Substitutions in a nanobody directed at HypA

The target is the hydrogenase maturation factor HypA from Chloroflexota.

Target sequence: MHELAITQRILEIALEHAGRAGARRITDIYLVIGDLSSVVDDSVQFFFDHLTPGTPAEGATLHFTRLPARYRCRACGEEFTPERGLAWQCPACQGWNVEVLQGKEFYLESIEVE

Starting nanobody, numbered sequentially along the chain: QVQLVESGGGLVQAGDSLRLSCAASGRIFSNLPLGWFRQAPGKERERVASILVSTGITDYADSVKGRFTISRDNAKRTLYLQMNTLKPEDTAVYYCAARDADLRIYWGQGTQVTVSS

Every structure and every effect on binding described here comes from computation rather than experiment.

1. The first candidate changes nanobody serine 54 to glycine, threonine 55 to serine and isoleucine 57 to tyrosine in CDR2, and alanine 101 to aspartate in CDR3. Ile57 rests on target Arg84 and Leu86, and the Ala101 backbone hydrogen-bonds to target Lys104; the others lack steady partners. Predicted affinity rises, making this the working design. Tyr57 and Asp101 keep those contacts, while Gly54 grazes target Ser37, Ser38 and Val40. The aromatic ring may cover its partners better, although no substitution can be credited alone.

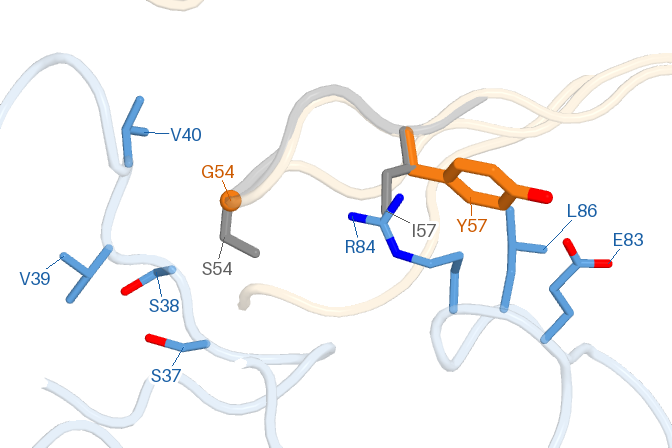
Isoleucine 57 to tyrosine and serine 54 to glycine, overlaid on the new pose, with old side chains gray, new ones orange, and target residues including Ser38, Arg84 and Leu86 blue. Only one of the repeated predictions is pictured each time, with dashes for its possible hydrogen bonds; some don't hold up in repeat predictions, and the text doesn't count them.

2. In CDR1, the substitutions are isoleucine 28 to threonine, asparagine 31 to isoleucine and proline 33 to methionine. Ile28 has no steady partner, Asn31 meets target Ser38, and Pro33 lies against target Trp88. Predicted binding is improved, and all three are carried forward. Met33 stays on Trp88, while nanobody Arg99 gains a hydrogen bond to the target Ala87 backbone. Flexible, nonpolar methionine may fit the indole ring better.

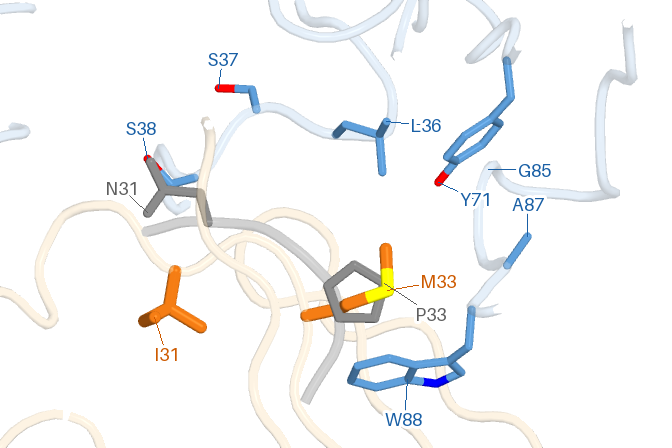
Proline 33 to methionine and asparagine 31 to isoleucine, with target Ser38, Ala87 and Trp88.

3. This candidate changes phenylalanine 29 to tyrosine, serine 50 to tryptophan, serine 55 to asparagine and isoleucine 105 to valine. Ser50 touches target Leu86 and hydrogen-bonds to Trp88, Ile105 contacts target Trp96, and the others are peripheral. Predicted affinity falls sharply. Trp50 lies against both of serine's partners without the hydrogen bond, and Val105 still reaches Trp96. Excess bulk at position 50 is one plausible cause.

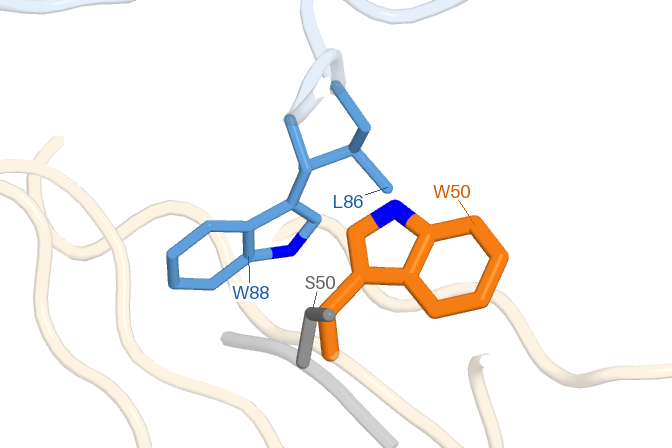
Serine 50 to tryptophan, with target Leu86 and Trp88.

4. Next come phenylalanine 29 to arginine, serine 50 to glutamate, leucine 52 to arginine and leucine 103 to glutamate. Phe29 skims target Ser38, Ser50 and Leu52 share target Leu86, and Leu103 lies along the target strand from Val98 to Val100. The set is predicted to be strongly deleterious. No reliable complex emerges, perhaps because charged groups must shed water to occupy largely nonpolar sites.

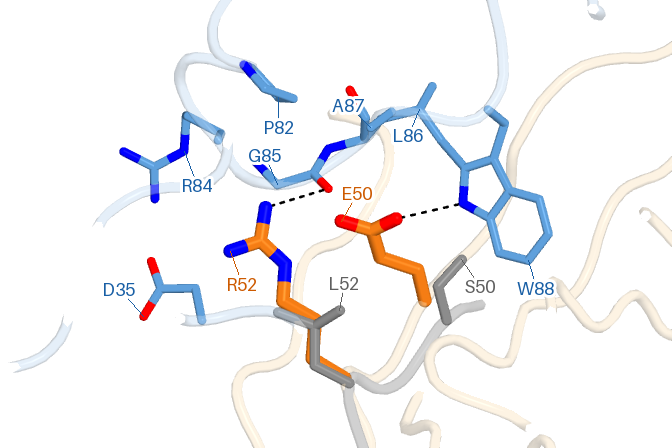
Leucine 52 to arginine and serine 50 to glutamate, with target Gly85, Leu86 and Trp88.

5. The substitutions are leucine 34 to tyrosine, leucine 52 to aspartate, glycine 54 to isoleucine and aspartate 101 to tyrosine. Leu52 contacts target Leu86 and Asp101 bonds to target Lys104, while the others make only glancing contacts. Predicted binding is reduced. The nanobody shifts, and Asp52 hydrogen-bonds to the Leu86 backbone, but nanobody Ser50 and Tyr57 leave that residue. The new bond may not repay the lost packing.

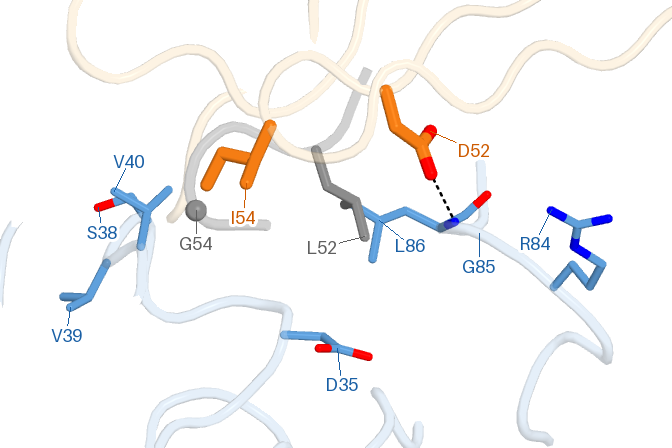
Leucine 52 to aspartate and glycine 54 to isoleucine, with target Ser38, Val40 and Leu86.

6. This candidate takes leucine 32 to threonine, methionine 33 to valine, serine 55 to tyrosine and isoleucine 105 to tryptophan. Leu32 covers target Leu36 and Ser38, Met33 and Ile105 meet target Trp88 and Trp96 respectively, and Ser55 grazes target Arg66. The combination is predicted to be very harmful. With no dependable pose, the cause is uncertain, though reshaping three hydrophobic contacts together may spoil the fit.

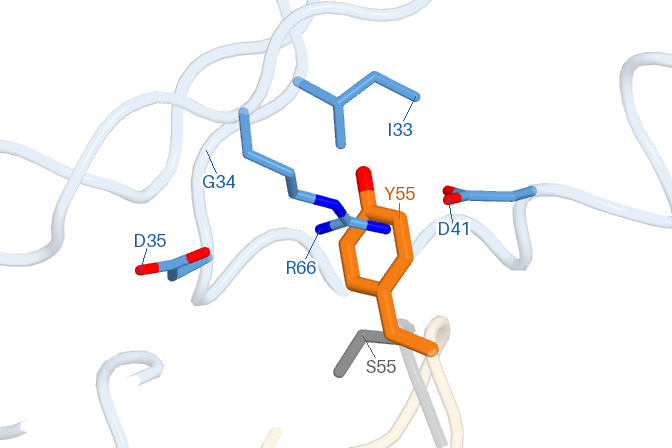
Serine 55 to tyrosine, superimposed on the earlier pose, with target Asp35, Asp41 and Arg66.

7. Here the changes are isoleucine 31 to valine, leucine 32 to valine and leucine 103 to serine. Ile31 brushes target Ser38, Leu32 contacts target Leu36 and Ser38, and Leu103 covers the target strand. Predicted binding is essentially unchanged, so the working design stays. Val32 keeps leucine's partners, and Ser103 hydrogen-bonds to the target Val100 backbone. Such gains may offset lost strand packing and the loss of some nanobody Arg99 contacts.

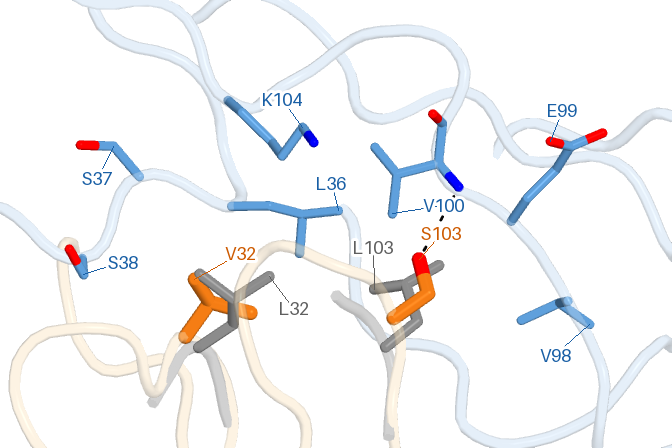
Leucine 32 to valine and leucine 103 to serine, with target Leu36, Ser38 and Val100.

8. Glycine 54 to glutamine is paired with arginine 99 to methionine. Gly54 skirts the target loop around Ser38; Arg99, in CDR3, lies on target Trp88 and hydrogen-bonds to the backbones of Ala87, Trp88 and Trp96. Predicted affinity falls steeply. In a shifted pose, Met99 keeps only the Trp88 packing, and Gln54 has no steady partner. Methionine cannot donate arginine's side-chain hydrogen bonds, which probably contributes.

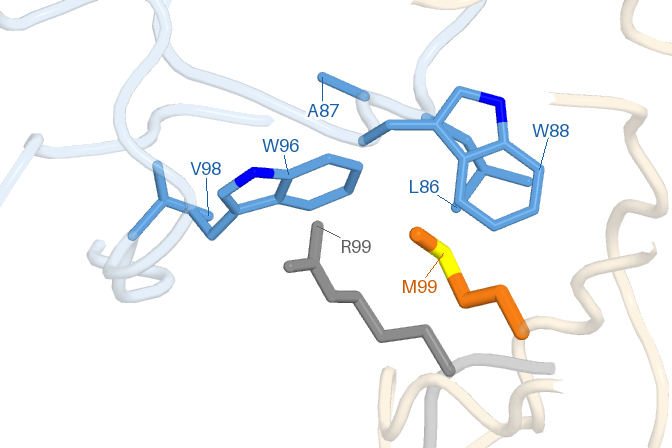
Arginine 99 to methionine, with target Ala87, Trp88 and Trp96.

9. Two CDR1 neighbors change, leucine 32 to aspartate and methionine 33 to phenylalanine. Leu32 sits on target Leu36 and Ser38, and Met33 on target Trp88. The pair is predicted to be highly deleterious. Asp32 forms a salt bridge with target Lys104 and Phe33 spans target Leu86 to Trp88, but the nanobody moves and its Arg99 loses the bond to target Trp96. The displacement seems to cost more than the new contacts return.

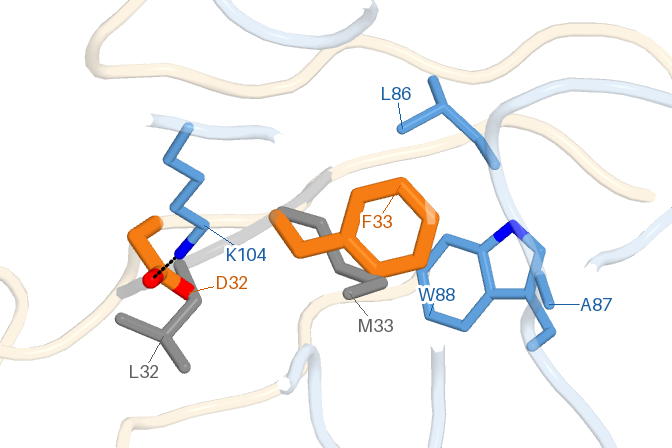
Methionine 33 to phenylalanine and leucine 32 to aspartate, overlaid on the new pose, with target Trp88 and Lys104.

10. In CDR2, serine 50 to glycine accompanies valine 53 to aspartate. Ser50 contacts target Leu86 and hydrogen-bonds to Trp88, while Val53 skims target Ser38 and Val40. The pair is predicted to be beneficial and joins the working design. Neither new residue makes much contact, but nanobody Leu52 reaches target Leu36, nanobody Asp59 meets target Leu86, and nanobody Asp101 forms a salt bridge with target Lys104. Removing a side chain may let the surfaces settle together, though Asp53 could also contribute.

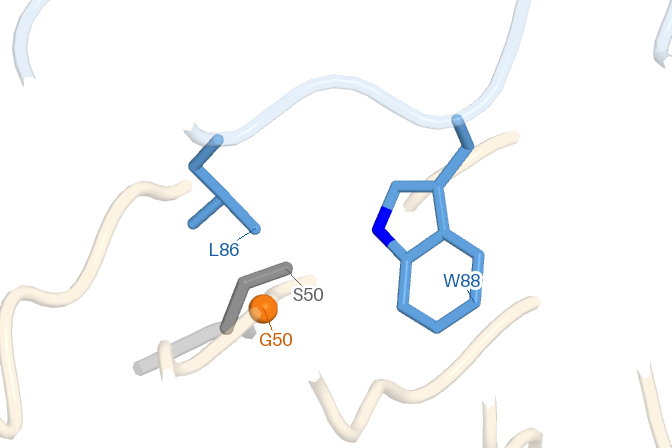
Serine 50 to glycine, with target Leu86 and Trp88.

11. This candidate changes leucine 52 to glutamine, arginine 99 to asparagine and isoleucine 105 to glutamate. Leu52 bridges target Leu36, Gly85 and Leu86, Arg99 bonds to the target backbone, and Ile105 rests on target Trp96. Predicted binding is greatly reduced, and the nanobody cannot be placed reliably. Polar replacements probably weaken both hydrophobic contacts, and asparagine lacks arginine's reach.

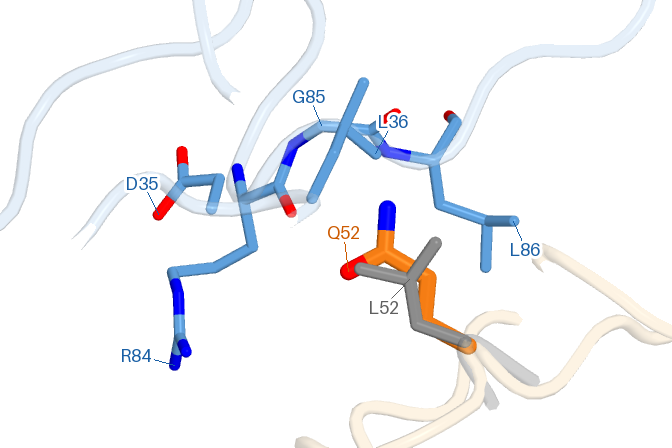
Leucine 52 to glutamine, superimposed on the earlier pose, with target Leu36, Gly85 and Leu86.

12. The substitutions are isoleucine 51 to valine, glycine 54 to asparagine, arginine 99 to isoleucine and aspartate 101 to lysine. Ile51 and Gly54 touch HypA lightly, Arg99 holds its backbone, and Asp101 pairs with its Lys104. Predicted affinity falls markedly. The pose changes, Ile99 retains only packing against target Trp88, and Lys101 finds no steady partner. Lost hydrogen bonds and repulsion between the lysines are both plausible causes.

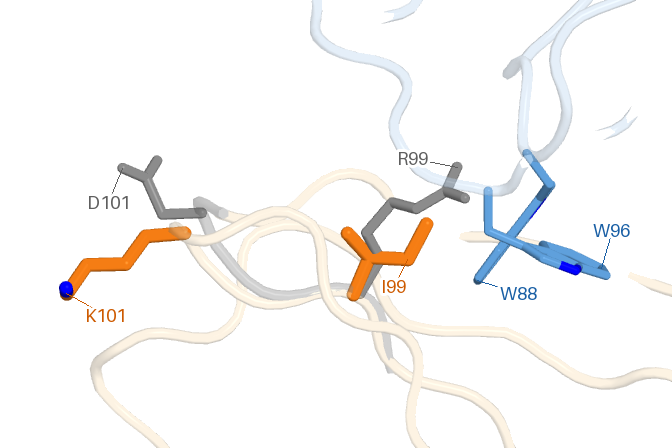
Arginine 99 to isoleucine and aspartate 101 to lysine, overlaid on the new pose, with target Trp88 and Trp96.

13. Next are leucine 32 to glycine, leucine 52 to asparagine and serine 55 to glutamine. Both leucines contact target Leu36, while Ser55 brushes target Asp35 and Arg84. These substitutions are predicted to be severely harmful. No trustworthy pose remains to inspect, but stripping the nonpolar cover from Leu36 is a likely factor.

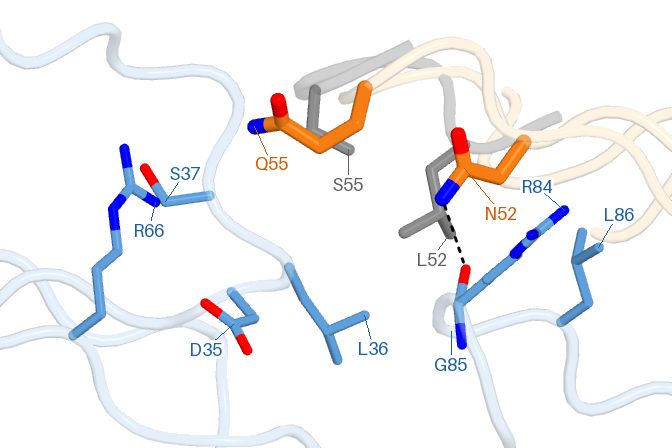
Leucine 52 to asparagine and serine 55 to glutamine, with target Asp35, Leu36 and Leu86.

14. This candidate takes methionine 33 to tyrosine, alanine 97 to phenylalanine, leucine 103 to arginine and isoleucine 105 to tyrosine. Met33 and Ala97 adjoin target Trp88, Leu103 the target strand, and Ile105 target Trp96. Predicted binding is much reduced, and the complex is left ill defined. Three added rings may crowd the space that the target's tryptophans occupy.

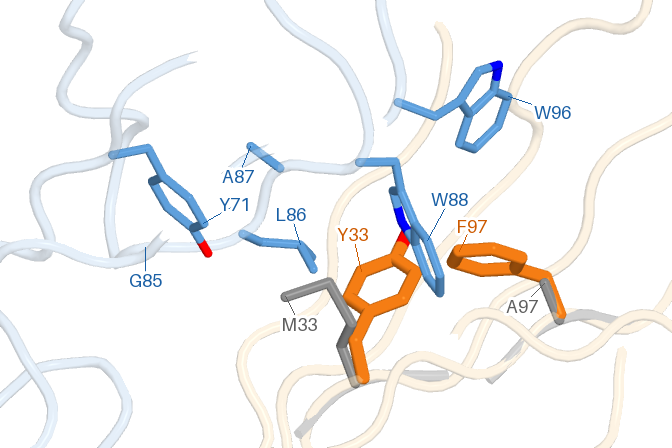
Methionine 33 to tyrosine and alanine 97 to phenylalanine, superimposed on the earlier pose, with target Trp88 and Trp96.

15. Serine 55 to lysine is combined with alanine 97 to histidine. Ser55 lightly touches target Asp35 and Arg84, and Ala97 abuts target Trp88. Predicted affinity falls. Lys55 gains a salt bridge with target Asp41 and His97 contacts both target Trp88 and Trp96, yet nanobody Arg99 loses its Trp88 packing and nanobody Asp101 its salt bridge. The larger residue at 97 may disturb the seating of CDR3.

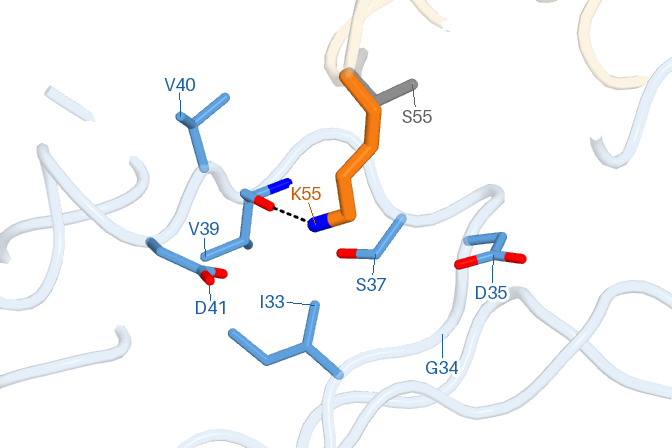
Serine 55 to lysine, with target Asp35, Val39 and Asp41.

16. The changes are tyrosine 57 to histidine, alanine 97 to asparagine, arginine 99 to phenylalanine and leucine 103 to proline. Tyr57 covers target Arg84 and Leu86, Ala97 and Arg99 meet target Trp88, and Leu103 lines the target strand. The set is predicted to be strongly deleterious and yields no credible pose. Phenylalanine cannot replace arginine's hydrogen bonds, and proline may distort CDR3.

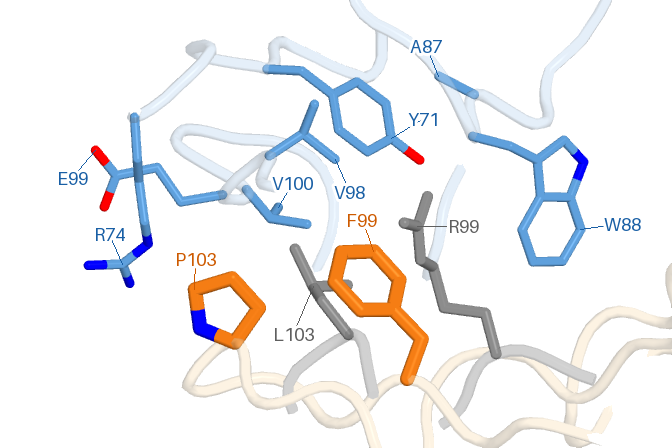
Arginine 99 to phenylalanine and leucine 103 to proline, with target Trp88, Val98 and Val100.

The best design is candidate 10, which also carries the substitutions of candidates 1 and 2. Its modelled interface is confident, and its predicted binding is greatly improved over the start.

Final sequence: QVQLVESGGGLVQAGDSLRLSCAASGRTFSILMLGWFRQAPGKERERVAGILDGSGYTDYADSVKGRFTISRDNAKRTLYLQMNTLKPEDTAVYYCAARDDDLRIYWGQGTQVTVSS

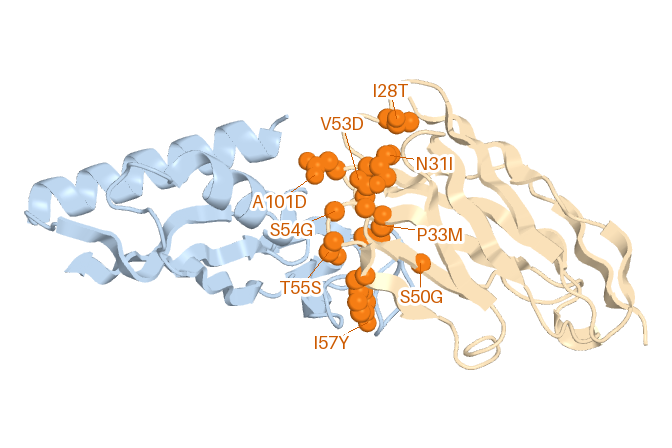
The final complex, with HypA pale blue, the nanobody pale orange, and side chains that differ from the start as orange spheres.

The predictions favor a binder that encloses target Trp88 and Trp96 with nonpolar side chains: flexible Met33, small Ala97, aliphatic Ile105, and framework Phe37 and Trp107. They also favor binder Arg99 for hydrogen bonds to the target backbone, and binder Asp101 opposite target Lys104. Over target Leu36 and the loop from Arg84 to Leu86, the preferred binder residues are leucine or valine at 32, leucine at 52 and tyrosine at 57, with glycine at 50 and 54. Binder Leu103 covers the target strand, although serine appears tolerable there.

Because the substitutions come in groups, each preference is an inference. Taken together, the predictions argue against replacing binder Arg99, making positions 32 or 52 polar, or adding rings at 33, 50, 97 or 105, and against gaining a new salt bridge at the expense of established contacts.